The target is a lipocalin-like domain-containing protein from Pedobacter sp.

Target sequence: MKSLLYTLLAIVFITSTAGKTTSSDKGLEKQLLGKWQFTGQSGGFTGGTEPAKSNSVRIIEFKRDGKYVRYKNGEPMYQGNYELCKAKSIYTGKIENAIRFDPKVDATETGNILTIDGDSLILADNFNDGYTLGYKRLSPL

Starting minibinder sequence: SLEEEAEKAKEEILEVLKERYGVKEFKLIELKLDEKKRVATFDFEDPDGNDYQVGFHADTRIAILSSELDEPVRVQLA

Backbone model:
Amino acid sequence: MKSLLYTLLAIVFITSTAGKTTSSDKGLEKQLLGKWQFTGQSGGFTGGTEPAKSNSVRIIEFKRDGKYVRYKNGEPMYQGNYELCKAKSIYTGKIENAIRFDPKVDATETGNILTIDGDSLILADNFNDGYTLGYKRLSPL
Amino acid sequence: SLEEEAEKAKEEILEVLKERYGVKEFKLIELKLDEKKRVATFDFEDPDGNDYQVGFHADTRIAILSSELDEPVRVQLA
Repeated sequence: MKSLLYTLLAIVFITSTAGKTTSSDKGLEKQLLGKWQFTGQSGGFTGGTEPAKSNSVRIIEFKRDGKYVRYKNGEPMYQGNYELCKAKSIYTGKIENAIRFDPKVDATETGNILTIDGDSLILADNFNDGYTLGYKRLSPL
Repeated sequence: SLEEEAEKAKEEILEVLKERYGVKEFKLIELKLDEKKRVATFDFEDPDGNDYQVGFHADTRIAILSSELDEPVRVQLA
């Protein structure tokens, strides 16, 4: 009951950012490419909001060929593969854009619900009591 | 008690973290208990200074692992 209300709040943000600018899988992949800086997360069992720690600059980079890299304070900490997909969202009950990280050959994962609106990326855990992670696109310099 | 349940779960949580991240040791930085929600929140740090937050619900024994290194993951403890 109350968890559905939190889901609706997250969905409202996602849908408002995804308006008429939603594109095909090829367009979505193109929008995803590049570096994104973690800004914070909300949810979990406590339901609170936690801004990104000032002493930990976390960046995720999405590359061509389905590869990604996670950086902390400029150092590569992990790299792997990602896969864009569709998944039924626990937030909307509808099939939404999603992303799988390091999918296994035989596994069927629901993926994380993915929303991009301009310079804003939102990755939401597609399970109860999960987190919604916010990222901002890094400015080209 | 929630504290006792959290202490029992701590070792199992550490095994999951070690397996998932390939880290031999973690330092427990903080353990917060929310008696109303029956939730324990563990903050761990590895030797490289990476932080891991684990939420644990005592009644379901579900843990949610959140780290600086990957996406959150939901784990059912024994």

All structures and changes in binding described here are a computational model's predictions, and none has been observed in an experiment.

The first variant makes two mutations in the binder, L to W at position 69 and R to K at position 74. L69 sits in a loop, where it lies against the target's M77 and hydrogen-bonds through its backbone to the target's R70. R74, on a strand, rests on the target's F127.

Predicted affinity is higher than for the starting design, so this variant becomes the reference, the design that new mutations are added to and compared with. W69 and K74 keep the same partners, while binder S67 loses a backbone hydrogen bond to target R58 and binder E71 stops packing against R70. The broad tryptophan ring may cover the methionine better, but the contacts do not explain the gain or show which mutation supplies it.

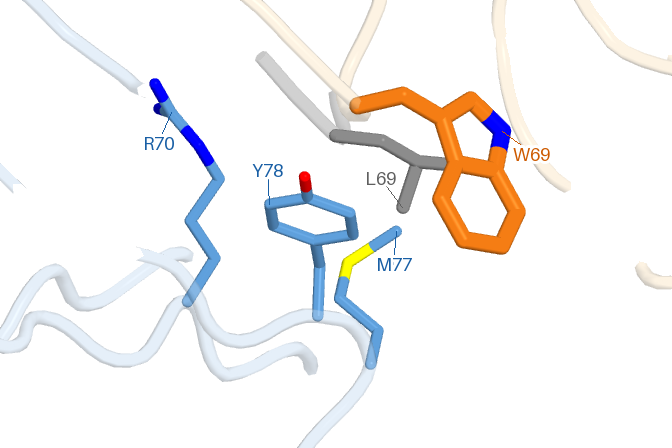
L to W at position 69, with the old side chain in gray, the new one in orange and target residues R70, M77 and Y78 in blue. The close-ups each come from a single predicted structure, whose polar contacts are dashed; some don't hold up in repeat predictions, and the text doesn't count them.

Next comes P to Y at position 72. This loop proline nestles against the target's D125, Y131 and L133. Predicted affinity falls sharply, and the model cannot place the binder with confidence. Proline is compact and restricts the backbone, so tyrosine may both crowd the site and loosen the loop.

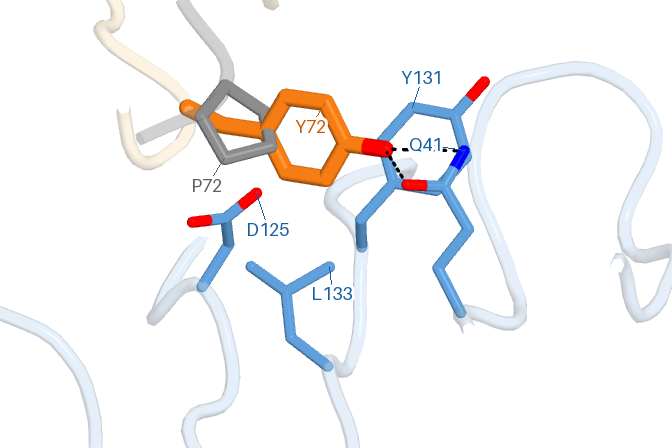
P to Y at position 72, near target residues Q41, D125, Y131 and L133.

Another variant combines Q to F at position 53 with P to L at position 72. Q53, on a binder strand, hydrogen-bonds to the target's E50 and Y131, and P72 touches that same tyrosine. The result is a much poorer predicted binder, with no reliable bound structure. Phenylalanine cannot make glutamine's hydrogen bonds, and leucine lacks proline's ring. Either loss could be responsible.

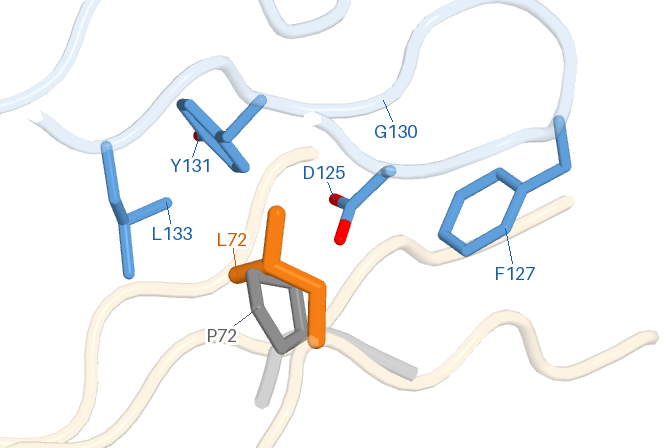
P to L at position 72, laid onto the reference's pose, with target residues D125, F127, Y131 and L133.

V to D at position 23 is then paired with N to F at position 50. V23 lies in a loop and has no lasting contact with the target, while N50, on a strand, hydrogen-bonds to the target's K72.

The modelled interface improves, and both mutations join the reference. D23 also makes no steady contact, whereas F50 gives up the hydrogen bond and packs against the target's K72 and M77. An aromatic face suits both methionine and the long hydrocarbon stem of lysine, which makes F50 the likelier contributor, though this pair alone cannot establish that.

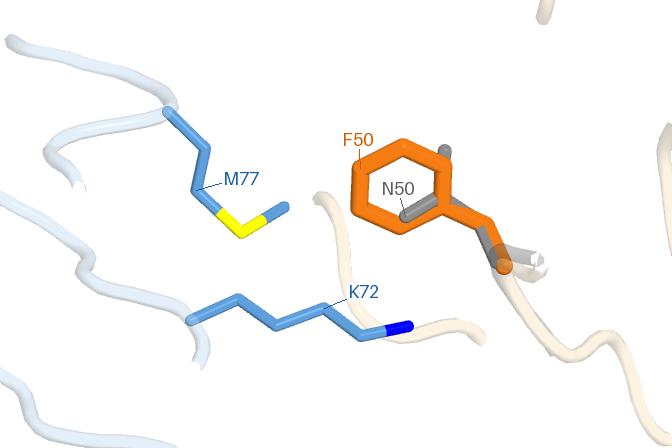
N to F at position 50, beside the target's K72 and M77.

The next mutation is E to Q at position 71. This loop glutamate forms a salt bridge with the target's R70 and touches its F101 and N112, but also lies near the negatively charged D125 of the target.

The variant is expected to be a stronger binder, and Q71 is carried forward. Glutamine hydrogen-bonds to R70 and keeps the packing against F101 and N112. It probably helps by offering nearly the same shape without being repelled by D125. A salt bridge can be worth giving up when a like charge sits next door.

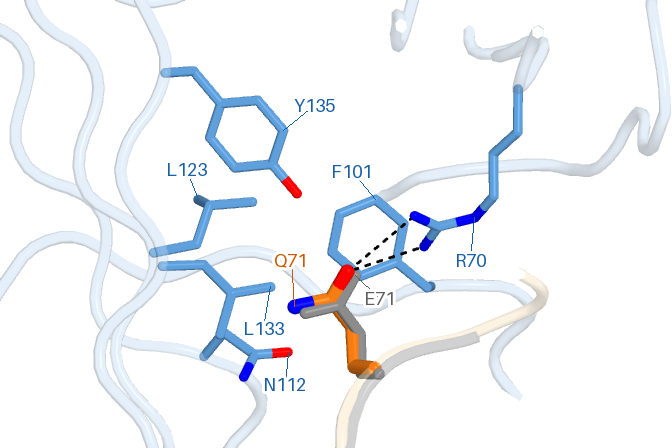
E to Q at position 71, among target residues R70, F101, N112, L123, L133 and Y135.

Back at position 50, the binder's F, which lies against target K72 and M77, is changed to L. Predicted affinity is far lower. Leucine still reaches M77 but no longer packs on K72, and binder E68 loses its hydrogen bond to target S56. Being hydrophobic is apparently not enough here, since the side chain seems to need to engage the lysine too.

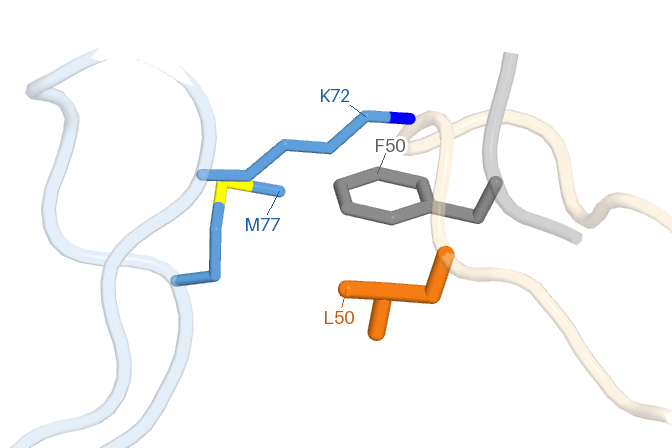
F to L at position 50, with the target's K72 and M77.

P to I at position 72 puts a branched side chain where proline meets the target's D125, Y131 and L133. The modelled interface deteriorates badly, leaving no trustworthy pose. Isoleucine is hydrophobic and smaller than tyrosine, so its result suggests that proline's particular shape or its hold on the backbone is what counts.

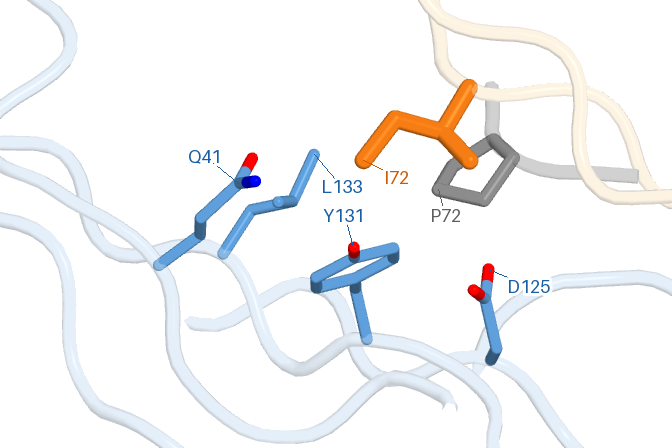
P to I at position 72, near target residues Q41, D125, Y131 and L133.

The following variant has Q to D at position 53 and P to W at position 72. These replace the binder's hydrogen bonds to target E50 and Y131 and its proline contact with D125, Y131 and L133. It is expected to be a far weaker binder, and its placement on the target is uncertain. Aspartate would bring a negative charge toward E50, and tryptophan is much bulkier than proline. Since replacing P72 alone is already very costly, this says little about position 53.

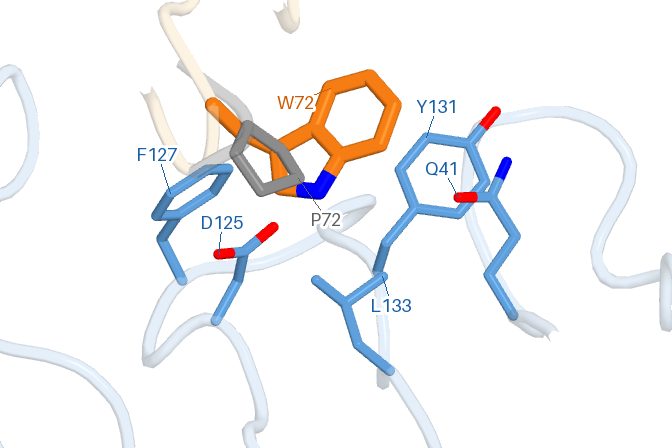
P to W at position 72, with target residues Q41, D125, F127, Y131 and L133.

F to N at position 50 restores the starting residue in place of the ring that spans the target's K72 and M77. Predicted affinity falls, so F50 stays. Asparagine regains its hydrogen bond to K72 but has no contact with M77. This reversal isolates the benefit of F50. It also costs less than leucine does, which suggests that engaging K72 matters most and that covering M77 as well is better still.

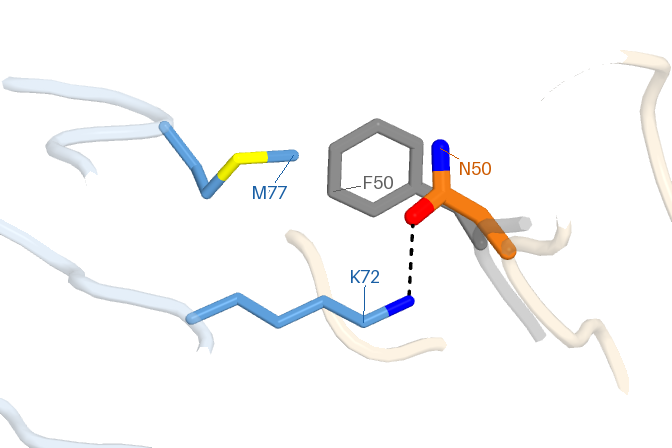
F to N at position 50, next to target residues K72 and M77.

Two neighbors in the binder's loop now change together, Q to F at position 71 and P to R at position 72. Q71 hydrogen-bonds to target R70 and touches F101 and N112, while P72 sits on target D125, Y131 and L133.

This is a much poorer predicted binder. F71 leaves the glutamine's partners for the target's D106. R72 keeps the proline's partners, adds target F127 and hydrogen-bonds to target Q41, and binder I64 also reaches F127. Farther away, however, the binder's F50, D51 and Q53 lose their links to the target's K72, K53 and E50, respectively. The larger residues may shift the whole binder, so that local gains come at the expense of the strand carrying those contacts.

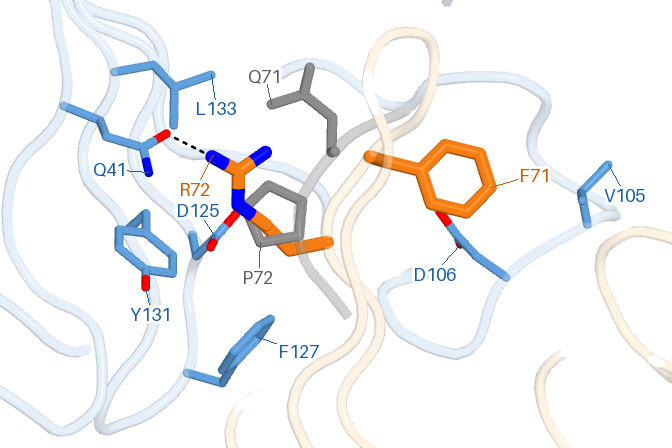
Q to F at position 71 and P to R at position 72, with target residues Q41, D106, D125, F127, Y131 and L133.

S to R at position 66 alters a strand residue that hydrogen-bonds to the target's Q41 and lies against its Y131. Predicted affinity falls steeply. Arginine keeps both interactions and packs more against Q41, but binder Q53 loses its hydrogen bond to target E50, and binder E68 loses its bond to target S56. A long, charged side chain probably cannot fit here without displacing its neighbors.

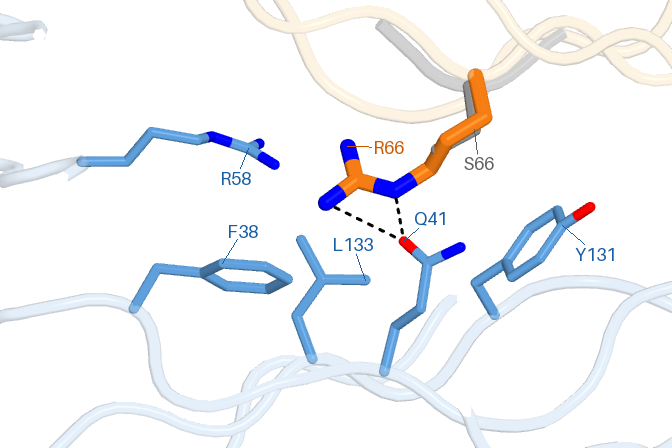
S to R at position 66, among target residues F38, Q41, R58, Y131 and L133.

A further variant joins F to L at position 56 with S to P at position 66. Both lie on binder strands, with F56 only grazing the target's F45 and S66 contacting its Q41 and Y131. The modelled interface deteriorates severely, and no dependable pose emerges. Proline removes the serine hydroxyl and tends to disrupt strands, while F56 may support the binder's own fold. The two effects cannot be separated.

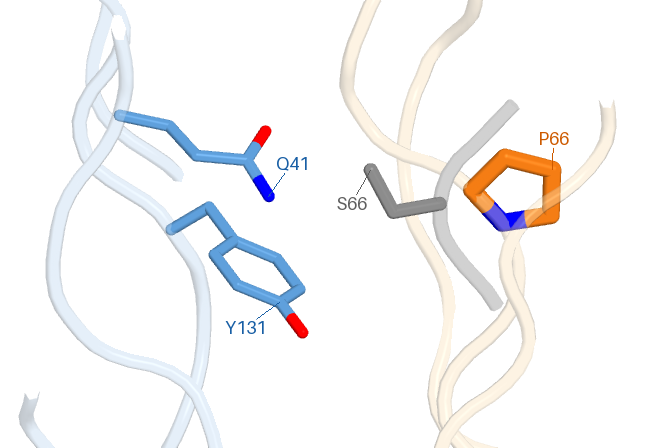
S to P at position 66, by the target's Q41 and Y131.

W to F at position 69 shrinks the aromatic residue that lies on the target's M77 and bonds through its backbone to the target's R70. Predicted affinity is lower, and W69 is kept. Phenylalanine preserves both contacts, though binder S66 no longer packs against target Y131. Leucine, phenylalanine and tryptophan all have the same partners here, so any advantage of the largest may lie in a fuller fit that steadies the loop.

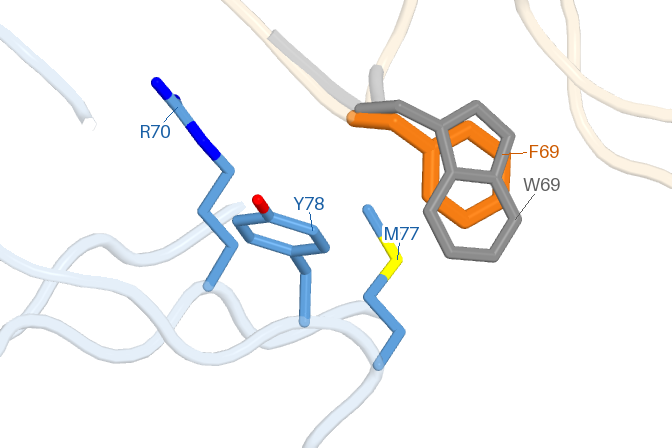
W to F at position 69, with target residues R70, M77 and Y78.

Next, S to N at position 66 accompanies Q to A at position 71. The serine contacts target Q41 and Y131, and the glutamine contacts target R70, F101 and N112.

The variant is expected to be a much weaker binder. N66 preserves the serine's interactions, but A71 hardly reaches any of the glutamine's partners. Binder E68 also loses its hydrogen bond to target S56, and binder P72 comes away from target L133. The space left by alanine is the more obvious suspect, although the asparagine could contribute.

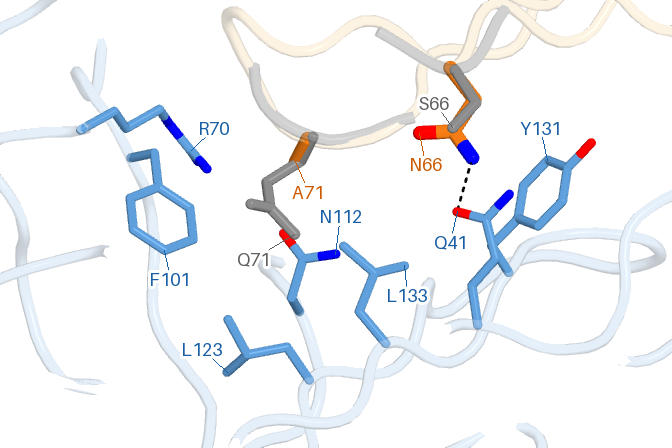
S to N at position 66 and Q to A at position 71, with target residues Q41, R70, F101, N112, Y131 and L133.

S to N at position 66 is also tried with V to L at position 73. Alongside the serine's contacts with target Q41 and Y131, this changes a strand valine that just brushes the target's F127.

Predicted affinity is essentially unchanged, and the reference stays as it is. N66 again keeps the serine's partners, and L73 only skims target T108 and F127. Binder R20 gains a salt bridge to target D106 and binder I64 reaches F127, with no net benefit. Asparagine thus seems tolerable at position 66, which points to A71 as the previous variant's problem, unless L73 is masking a cost.

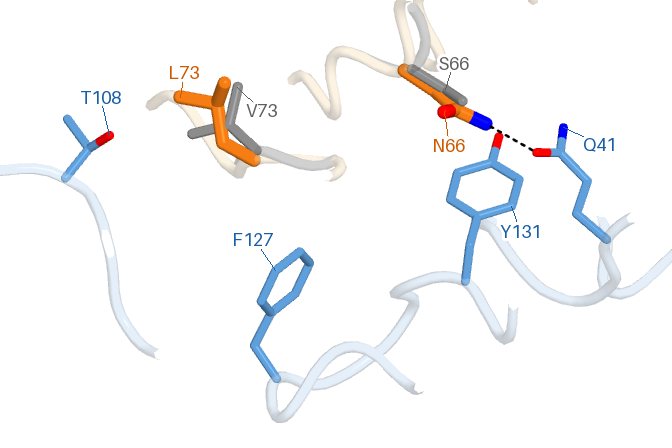
S to N at position 66 and V to L at position 73, with target residues Q41, T108, F127 and Y131.

Another pair is V to I at position 39 and E to K at position 68. V39, on a strand, touches the target's F45. E68, in a loop, hydrogen-bonds to the target's S56, lies against its R58 and forms a salt bridge with its K72. Predicted affinity is far lower, and the model finds no convincing way to seat the binder. Placing a lysine beside the positive R58 and K72 is the likelier cause, but the extra bulk of I39 is not tested separately.

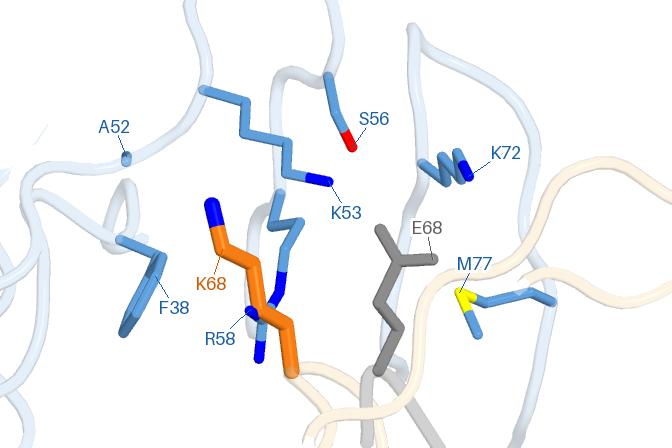
E to K at position 68, laid onto the reference's pose, with target residues K53, S56, R58, K72 and M77.

The best design overall is the reference reached with E to Q at position 71, which also carries D23, F50, W69 and K74. It is a far better predicted binder than the starting design, and its interface is modelled with confidence.

Final sequence: SLEEEAEKAKEEILEVLKERYGDKEFKLIELKLDEKKRVATFDFEDPDGFDYQVGFHADTRIAILSSEWDQPVKVQLA

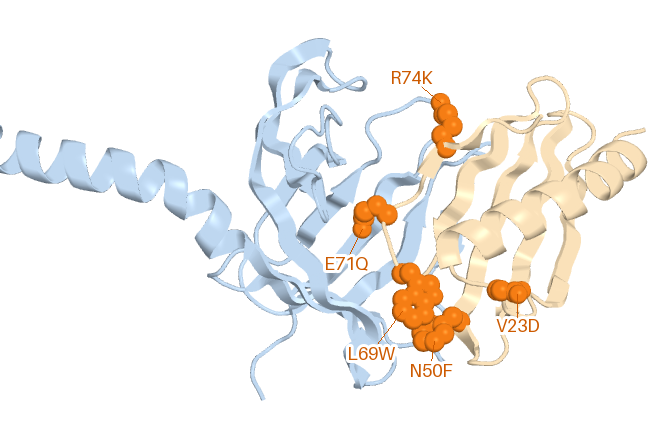
The final complex, with the target in pale blue, the binder in pale orange and the side chains that differ from the start as orange spheres.

For this target, the predictions favor aromatic side chains around its M77: phenylalanine at binder position 50, where it also covers target K72, and tryptophan at position 69. They favor neutral, polar glutamine at position 71, long enough to reach target R70 without bringing a negative charge near D125. Position 72 should remain proline, against target D125, Y131 and L133, and position 66 suits a small polar residue that can hydrogen-bond to target Q41.

Other contacts look worth preserving, though none is tested alone. The binder's acidic D51 and E68 pair with the target's K53 and K72, and its Q53 hydrogen-bonds to target E50 and Y131. Binder V39, H57, I62 and I64 gather around the target's F45, and binder K74 lies on target F127 while bonding to the backbone of N128.

The predictions argue against replacing the binder's P72, putting leucine at position 50 or putting arginine at position 66. Less certainly, they disfavor proline at 66, a positive charge at 68, and alanine or phenylalanine at 71. Added contacts offer little when they disturb the ones already holding the binder in place.